Designing a minibinder against a Crp/Fnr family regulator

The target was a Crp/Fnr family transcriptional regulator from the Terrabacteria group, possibly just one domain of the protein. The site was a helical surface formed mostly by the C-terminal part of the chain.

Target sequence: MAEINMFRNSPDLRTVAAGEVLFREGDTGDVMYAVTEGALHLSVDGRVVDEVGPGQIVGEMALIDQSPRSATATAAVDSTIVPVDRKRFVYLVQEHPTFALLVMELMAARLRRANTGG

Starting binder, 67 residues: DEILDEILEILEKRAEKFGREIRSFFWIAKQVFETSKDNRKIQERVLLLAAEEIVDYEKNERRRRRQ

Co-folded model of the target and the binder:
């Protein structure tokens, strides 16, 4: 499993308490989040469809295509996250192309789970 | 050079016919490709990843439609 570990010591670490909603389906948003500790649940119409742990990301589709959030993200346990806005994302791609390749690998894994029912 | 650009364009057109997840995946691939003009190894890697996922998605879509 590919992991993005570059944010583990980021000065921008933010905590979310168990049960706290990070964003809701239908919200506008211009950031994605890297998870460094804990776990988040992604839910659609009240049904949990994915769990996101350390080294993974959430919210990337709203950042990429600038459309509303497609899911609600809720902390399953106390968690730490790092916000990454679109400007910072483009900077990272330009300065750290391996970051972008890791994002693609994580997205590919998510797509494969959805396609195989896993 | 021109071959890699042509491959990107072909993959983009194929990706446009699929759902948001594939289009978002390809958007990232395109950003990496366009910002890595001076690094052929990176450009080739990103095209390979994109092609593999588009082909895999197309096979799964064909299977789903038959069911």
């Amino acid at each position: 499993m590919a992991e993005i570990n570059m944010f583990r010591n980021s000065p921008d670490l933010r905590t979310v308490a168990a049960g706290e909603v990070l964003f809701r389906e239908g919200d506008t948003g211009d950031v994605m989040y890297a998870v460094t500790e804990g776990a988040l649940h992604l839910s659609v119409d009240g049904r949990v469809v994915d769990e996101v742990g350390p080294g993974q990301i959430v919210g990337e589709m709203a950042l990429i295509d600038q459309s509303p959030r497609s899911a609600t993200a809720t902390a399953a346990v106390d968690s730490t996250i790092v916000p990454v806005d679109r400007k910072r994302f483009v900077y990272l791609v330009q300065e750290h192309p391996t970051f972008a390749l890791l994002v693609m690998e994580l997205m590919a894994a998510r797509l494969r789970r959805a396609n195989t029912g896993g | 050079d021109e071959i890699l650009d042509e491959i990107l364009e072909i993959l983009e057109k194929r990706a446009e016919k699929f759902g948001r997840e594939i289009r978002s995946f390809f958007w990232i691939a395109k950003q990496v490709f366009e910002t890595s003009k001076d690094n052929r190894k990176i450009q080739e890697r990103v095209l390979l990843l994109a092609a593999e996922e588009i082909v895999d998605y197309e096979k799964n879509e064909r299977r789903r439609r038959r069911q």

All structures and binding effects described here were computed, and none has been checked by experiment. Each mutant was made from the parent sequence, meaning the best design at that point. All changes were in the binder. Among the residues named below, those numbered up to 60 belong to the binder, and those from 61 upward to the target.

The first mutant, Glu21→Arg in the binder's helix 2, scored below the starting sequence. It reversed a charge, but neither version could be placed reliably on the target, so no contact explained the drop.

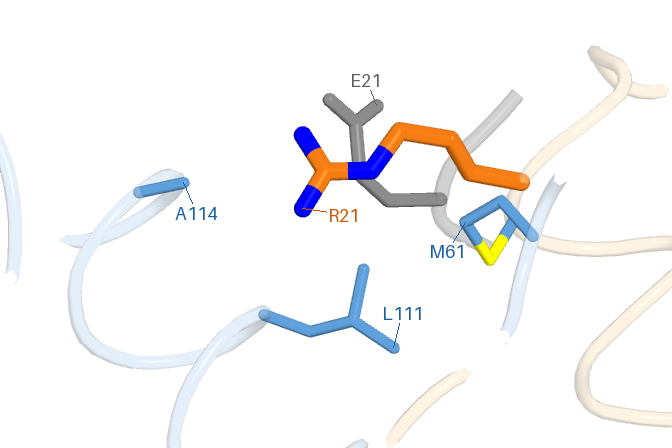
Glu21→Arg near target Met61, Leu111 and Ala114, with the old side chain in gray, the new one in orange and target residues in blue. Only one of the repeated predictions is pictured each time, with dashes for its possible hydrogen bonds; the text follows the consensus of the predictions, so the two can differ.

Arg20→Asn, one position earlier, was predicted to weaken binding. A long cationic side chain became a short neutral amide, but the binding mode was still too uncertain to suggest a cause. The starting sequence remained the parent.

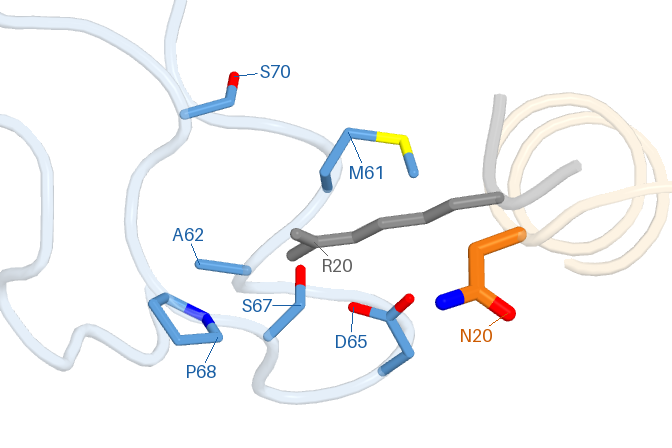
Arg20→Asn with target Met61, Asp65, Ser67 and Pro68 among the nearby residues.

Ser36→His, in the loop between helices 2 and 3, was predicted to boost binding. The binder now had a credible placement, with His36 resting against target Pro97. An imidazole offers a proline ring much more surface than serine does, which may have helped locate the loop. This mutant became the parent sequence.

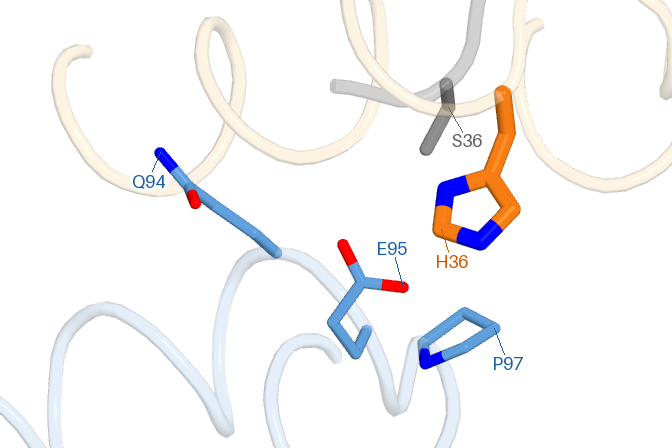
Ser36→His beside target Gln94, Glu95 and Pro97.

Ser24→Pro in helix 2, together with Val55→Glu in helix 3, scored below the parent sequence. Pro24 kept serine's contacts with target Met61 and Ile64 and added Met107, while position 55 had no consistent partner in either form. His36 gained a hydrogen bond to the Gln94 backbone and Asp56 met Arg112, but Glu21 left Met61 and Val32 left Val93. Proline lacks the amide hydrogen that a helix needs, so it was a plausible culprit, though it was not tried alone.

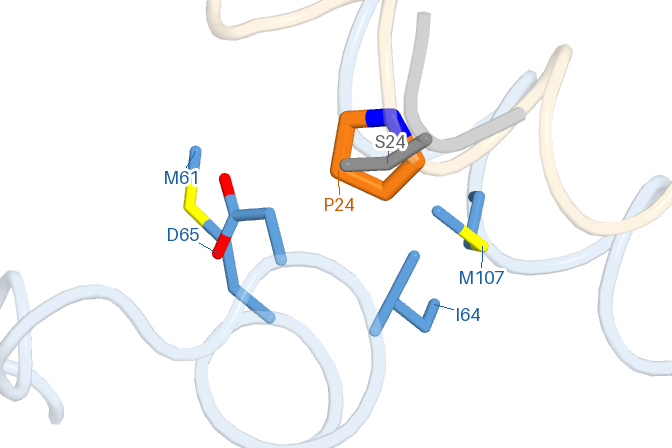
Ser24→Pro facing target Met61, Ile64, Asp65 and Met107.

With Glu53→Leu in helix 3, predicted affinity was far higher. Glu53 had lain against target Ala108 and formed a salt bridge with Arg112, whereas leucine packed against Leu111. Elsewhere, His36 hydrogen-bonded to the Gln94 backbone, Ile42 reached Leu101 and the Asp56 backbone bonded to Asn115, although Val32 lost Val93. The likely lesson was that this spot suited a hydrocarbon, since partly burying a carboxylate can cost more than its salt bridge repays. Leu53 was carried forward.

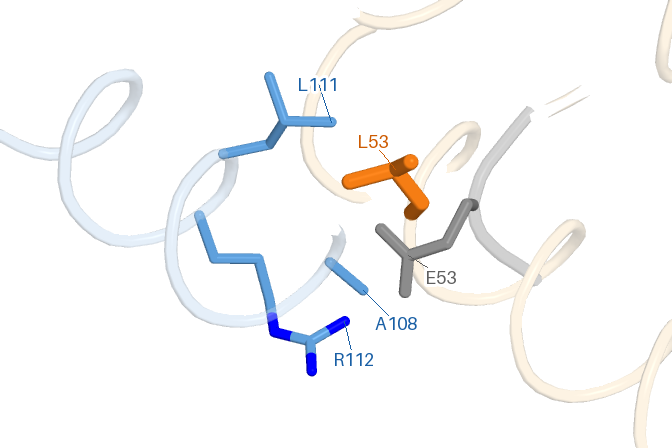
Glu53→Leu next to target Ala108, Leu111 and Arg112.

The next mutant combined Gln31→Leu in helix 2 with Ile42→Leu, Val46→Ala and Leu49→Ile in helix 3, and it was expected to help. Position 31 gave up a hydrogen bond to target Gln94 and covered Val90 as well as Val93. Leu42 stayed on Pro97 and Leu101, Ala46 stayed on Met104, and Ile49 added Met104 to the existing Glu105 contact. Ser24 also reached Met61, Phe25 reached Leu111 and Trp27 reached Arg86, while Arg20, Thr35 and His36 lost hydrogen bonds to the target backbone. Broader packing seemed to outweigh those losses, though no single change could be credited. All four were kept.

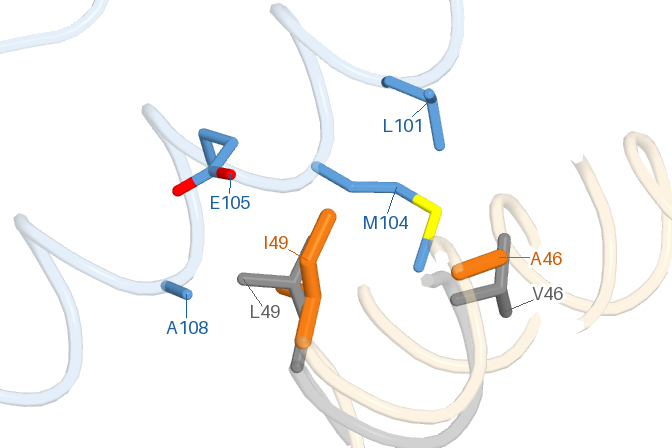
Leu49→Ile and Val46→Ala along target Leu101, Met104, Glu105 and Ala108.

Leu31→Arg, Leu42→Tyr, Arg45→Tyr and Asn60→Val together were predicted to diminish binding. In helix 3, Tyr42 and Val60 kept their predecessors' partners, and Tyr45 held target Leu101 while adding a hydrogen bond to Glu105. Ile28 and His36 gained contacts too. However, Arg31 traded Val90 for Gln94, and the newly acquired packing of Ser24, Phe25 and Trp27 disappeared. Placing a charge beside the target's valines may have unsettled helix 2, but the other changes could have contributed. The set was discarded.

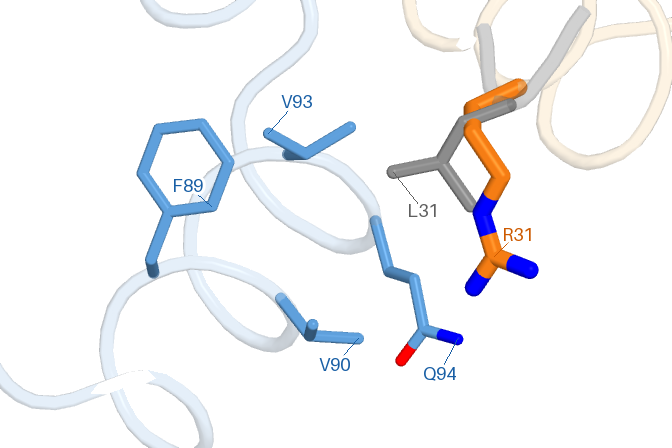
Leu31→Arg opposite target Phe89, Val90, Val93 and Gln94.

Asp56→Glu in helix 3 left predicted affinity about the same. Aspartate had formed a salt bridge with target Arg112, and the longer glutamate simply leaned on that residue, apparently an even exchange. The parent sequence stayed as it was.

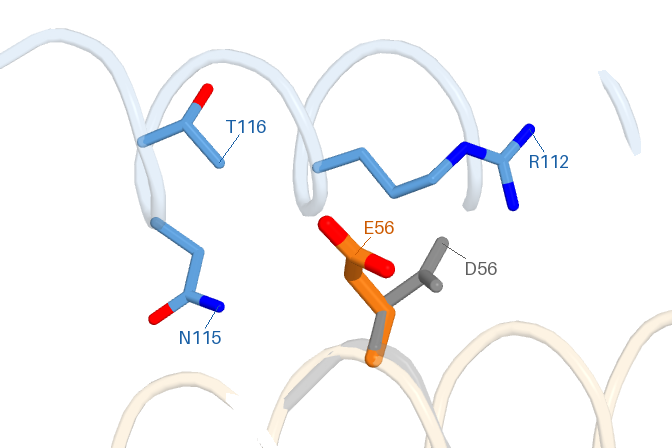
Asp56→Glu near target Arg112, Asn115 and Thr116.

Pairing Glu21→Ala with the same Asp56→Glu gave a mutant that scored above the parent sequence. Glu21 had pressed against target Met61 and Leu111, which alanine only grazed. Glu56 now both packed against Arg112 and formed the salt bridge, while Ser24 lost Met61. Because Asp56→Glu alone had been neutral, the gain pointed to Ala21, by itself or in concert with Glu56. Removing a charge from a nonpolar neighborhood was a reasonable explanation, consistent with arginine's earlier failure to help there. Both changes were retained.

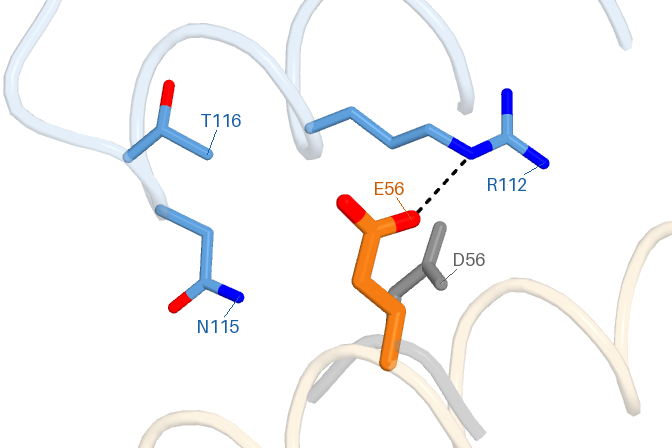
Asp56→Glu in the double mutant, shown with target Arg112, Asn115 and Thr116.

Leu53→Tyr was expected to hurt badly. Tyrosine kept leucine's contacts with target Ala108 and Leu111 and added Met107, and Glu56 picked up Leu111 and hydrogen bonds to Asn115. On helix 2, though, Phe25 lost Leu111, Ile28 lost Met107 and Arg20 lost its hydrogen bond to Ser67. The bulky ring probably crowded the neighboring helix out of its packing, so extra contacts at one position were a poor guide to the whole interface. Leu53 stayed.

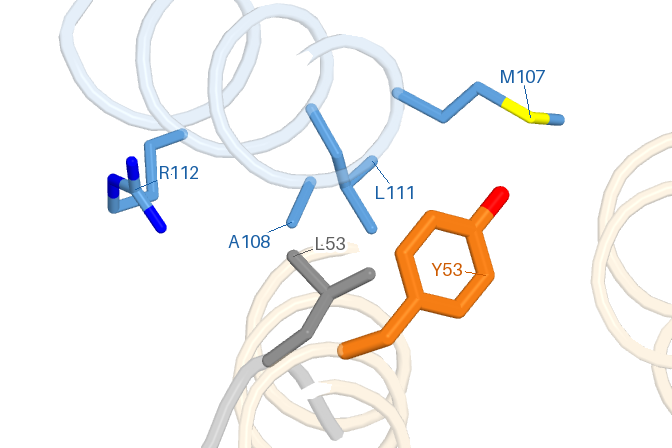
Leu53→Tyr among target Met107, Ala108, Leu111 and Arg112.

Ile7→Arg in helix 1 plus Asn60→Arg in helix 3 scored about level with the parent sequence. Position 7 made no lasting contact with the target before or after. Arg60 remained against Asn115 and added a hydrogen bond to its backbone, with no evident net benefit. The pair was not adopted.

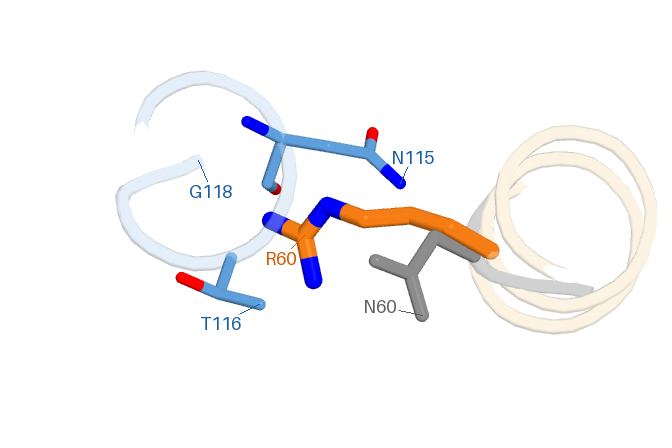
Asn60→Arg by target Asn115, Thr116 and Gly118.

Arg20→Asn, Thr35→Leu, Ala50→Ile and Asn60→Arg were jointly predicted to strengthen binding. Arg20 had made a salt bridge with target Asp65 and hydrogen bonds to Ser67 and the Pro68 backbone, while Asn20 merely brushed Met61. In return, Leu35 in helix 2 added Val93 to its Gln94 contact, and Ile50 in helix 3 reached Met104 where alanine had had no regular partner. Arg60 stayed on Asn115. Ala21 settled onto Leu111, Ser24 onto Met61 and Trp27 onto Leu63, whereas Phe25 lost Leu111, Ala29 lost Met104 and Tyr57 lost a hydrogen bond to the Leu111 backbone.

Added nonpolar packing again appeared to compensate for lost polar bonds, although the contributions could not be separated. Arg20→Asn had scored below the starting sequence on its own, so it may have been either useful in this new setting or just tolerated. All four changes entered the parent sequence.

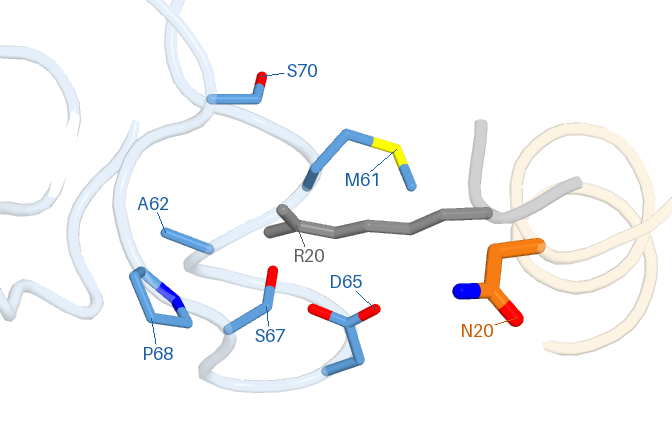
Arg20→Asn in the combined mutant, near target Met61, Asp65, Ser67 and Pro68.

For Val32→Tyr, Leu42→Trp, Ile50→Leu and Tyr57→Ile, predicted affinity was far lower. In the parent sequence, Val32 had lightly touched target Val93 and Ala100, Leu42 had covered Pro97 and Leu101, Ile50 had met Met104 and Tyr57 had met Leu111. The mutant no longer docked in any trustworthy way. Large rings at 32 and 42 might have obstructed the fit, but there were no reliable contacts to confirm that, and nothing was kept.

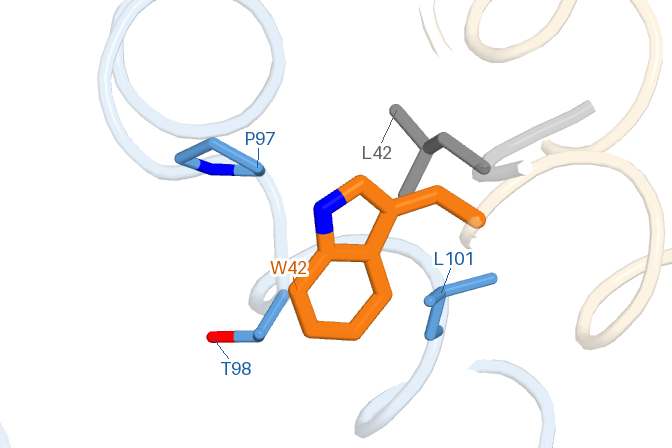
Leu42→Trp with target Pro97, Thr98 and Leu101.

Lys37→Pro, in the loop beside His36, made essentially no difference to predicted binding. Neither residue engaged the target consistently, and loops generally accept proline more readily than helices do. The parent sequence kept its lysine.

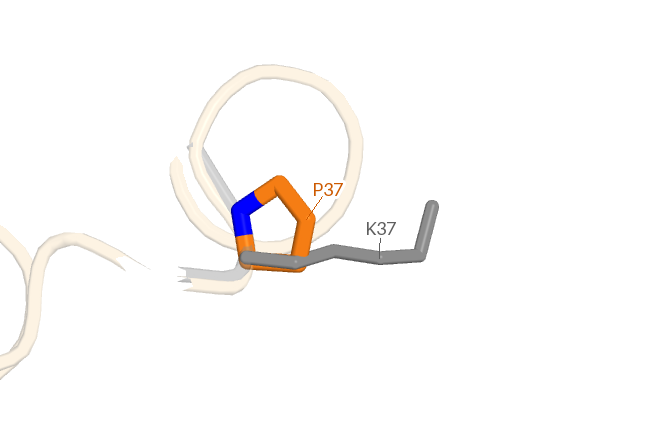
Lys37→Pro, with no target residue close enough to be drawn.

A mutant carrying Ile22→Leu, Leu31→Asn, Glu56→Pro and Tyr57→Phe scored far below the parent sequence. Position 22 only skimmed target Leu111 either way. Leu31 had nestled against Phe89, Val90 and Val93, but asparagine retained just a faint contact with Val93. Pro56 lost the Arg112 salt bridge, and Phe57 moved from Leu111 to Asn115. Ser24, Phe25 and Trp27 also lost packing, although Ala29 regained Met104. A polar residue on a hydrophobic patch and a proline within helix 3 were both plausible causes. The mutant was dropped.

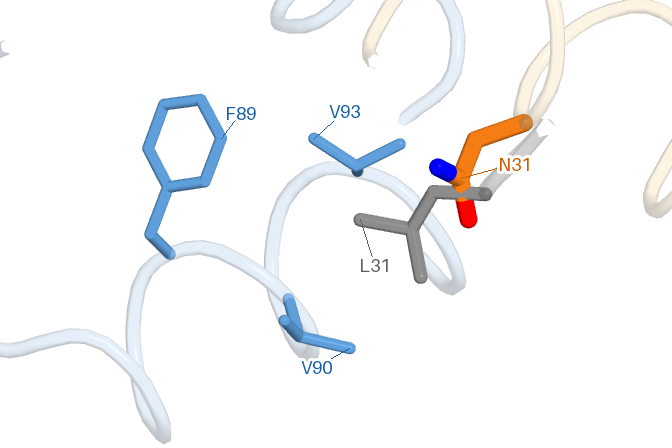
Leu31→Asn across from target Phe89, Val90 and Val93.

Glu44→Arg in helix 3 was expected neither to help nor to hurt appreciably. Neither side chain had a stable partner on the target, which probably explained why reversing the charge mattered so little. Glu44 remained.

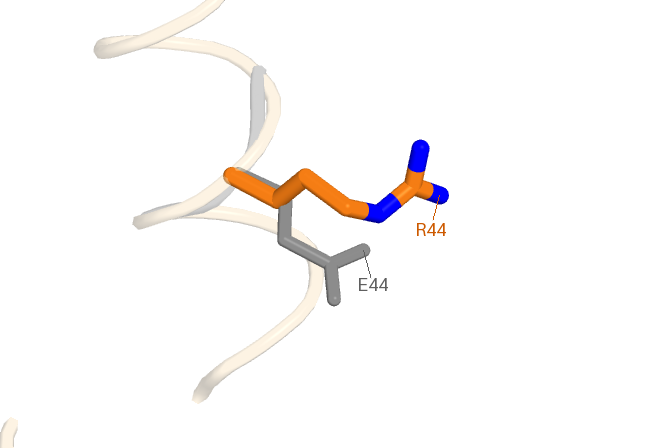
Glu44→Arg, with no target residue within drawing range.

Phe25→His, Leu31→Phe, Ile49→Thr and Arg60→Phe were predicted to weaken binding greatly. His25 kept target Met104 and Met107 and hydrogen-bonded to the Met104 backbone, but lost Ala108. Phe31 held only Val90, Thr49 held Met104 without Leu101 or Glu105, and Phe60 scarcely reached Asn115. Ala21 also left Leu111, and His36 lost its bond to the Gln94 backbone. More polar residues at 25 and 49 and a poorer shape at 31 may each have thinned the packing. None was carried forward.

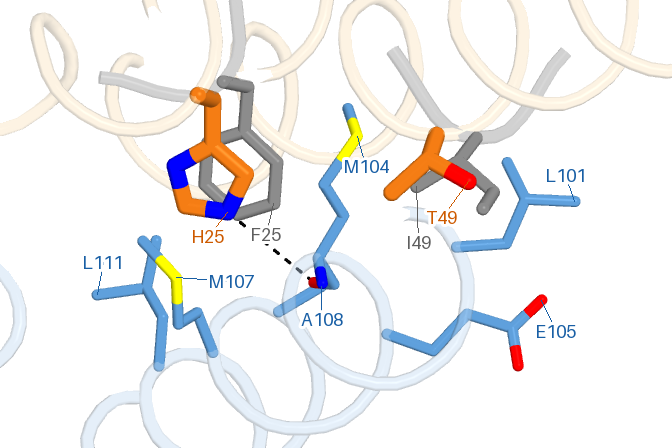
Phe25→His and Ile49→Thr against target Leu101, Met104, Glu105, Met107, Ala108 and Leu111.

The best design overall was therefore the one that added Arg20→Asn, Thr35→Leu, Ala50→Ile and Asn60→Arg. It also inherited Ala21, Leu31, His36, Leu42, Ala46, Ile49, Leu53 and Glu56 from earlier mutants. It scored far above the starting sequence, and its interface was modeled with confidence.

Final binder: DEILDEILEILEKRAEKFGNAIRSFFWIAKLVFELHKDNRKLQERALLIIAELIVEYEKRERRRRRQ

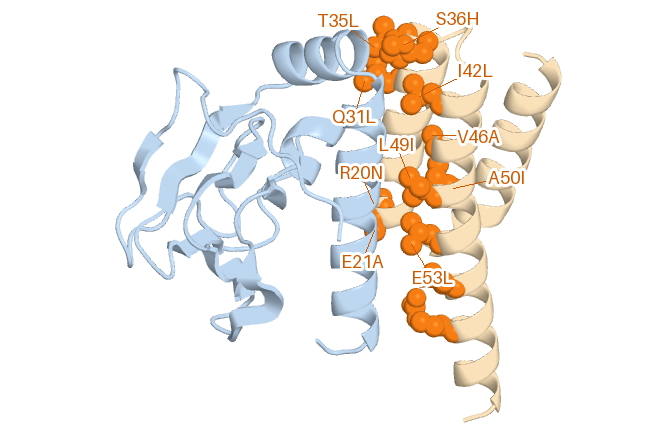
The final complex, with the target in pale blue, the binder in pale orange and side chains that differ from the start as orange spheres.

Overall, the predictions favored a broad hydrophobic face built from binder helices 2 and 3. On helix 2, Phe25 and Ile28 covered target Met104 and Met107, Ser24 and Trp27 lay against Ile64, and leucines at 31 and 35 covered the stretch from Phe89 to Gln94. A small, uncharged residue suited position 21. On helix 3, aliphatic side chains fitted well: Leu42 on target Pro97 and Leu101, Ala46, Ile49 and Ile50 around Met104, and Leu53 on Ala108, the clearest gain from a single change. Polar interactions sat at the edges, where His36 bonded to the target backbone beside Pro97 and Glu56 paired with Arg112.

The predictions argued against either glutamate or tyrosine at 53. Less certainly, because these changes came in groups, they disfavored polar residues at 25, 31 and 49, large aromatics at 32 and 42, and proline within the contacting helices. Changes away from the interface did little, and extra hydrogen bonds did not rescue mutants that gave up hydrophobic packing.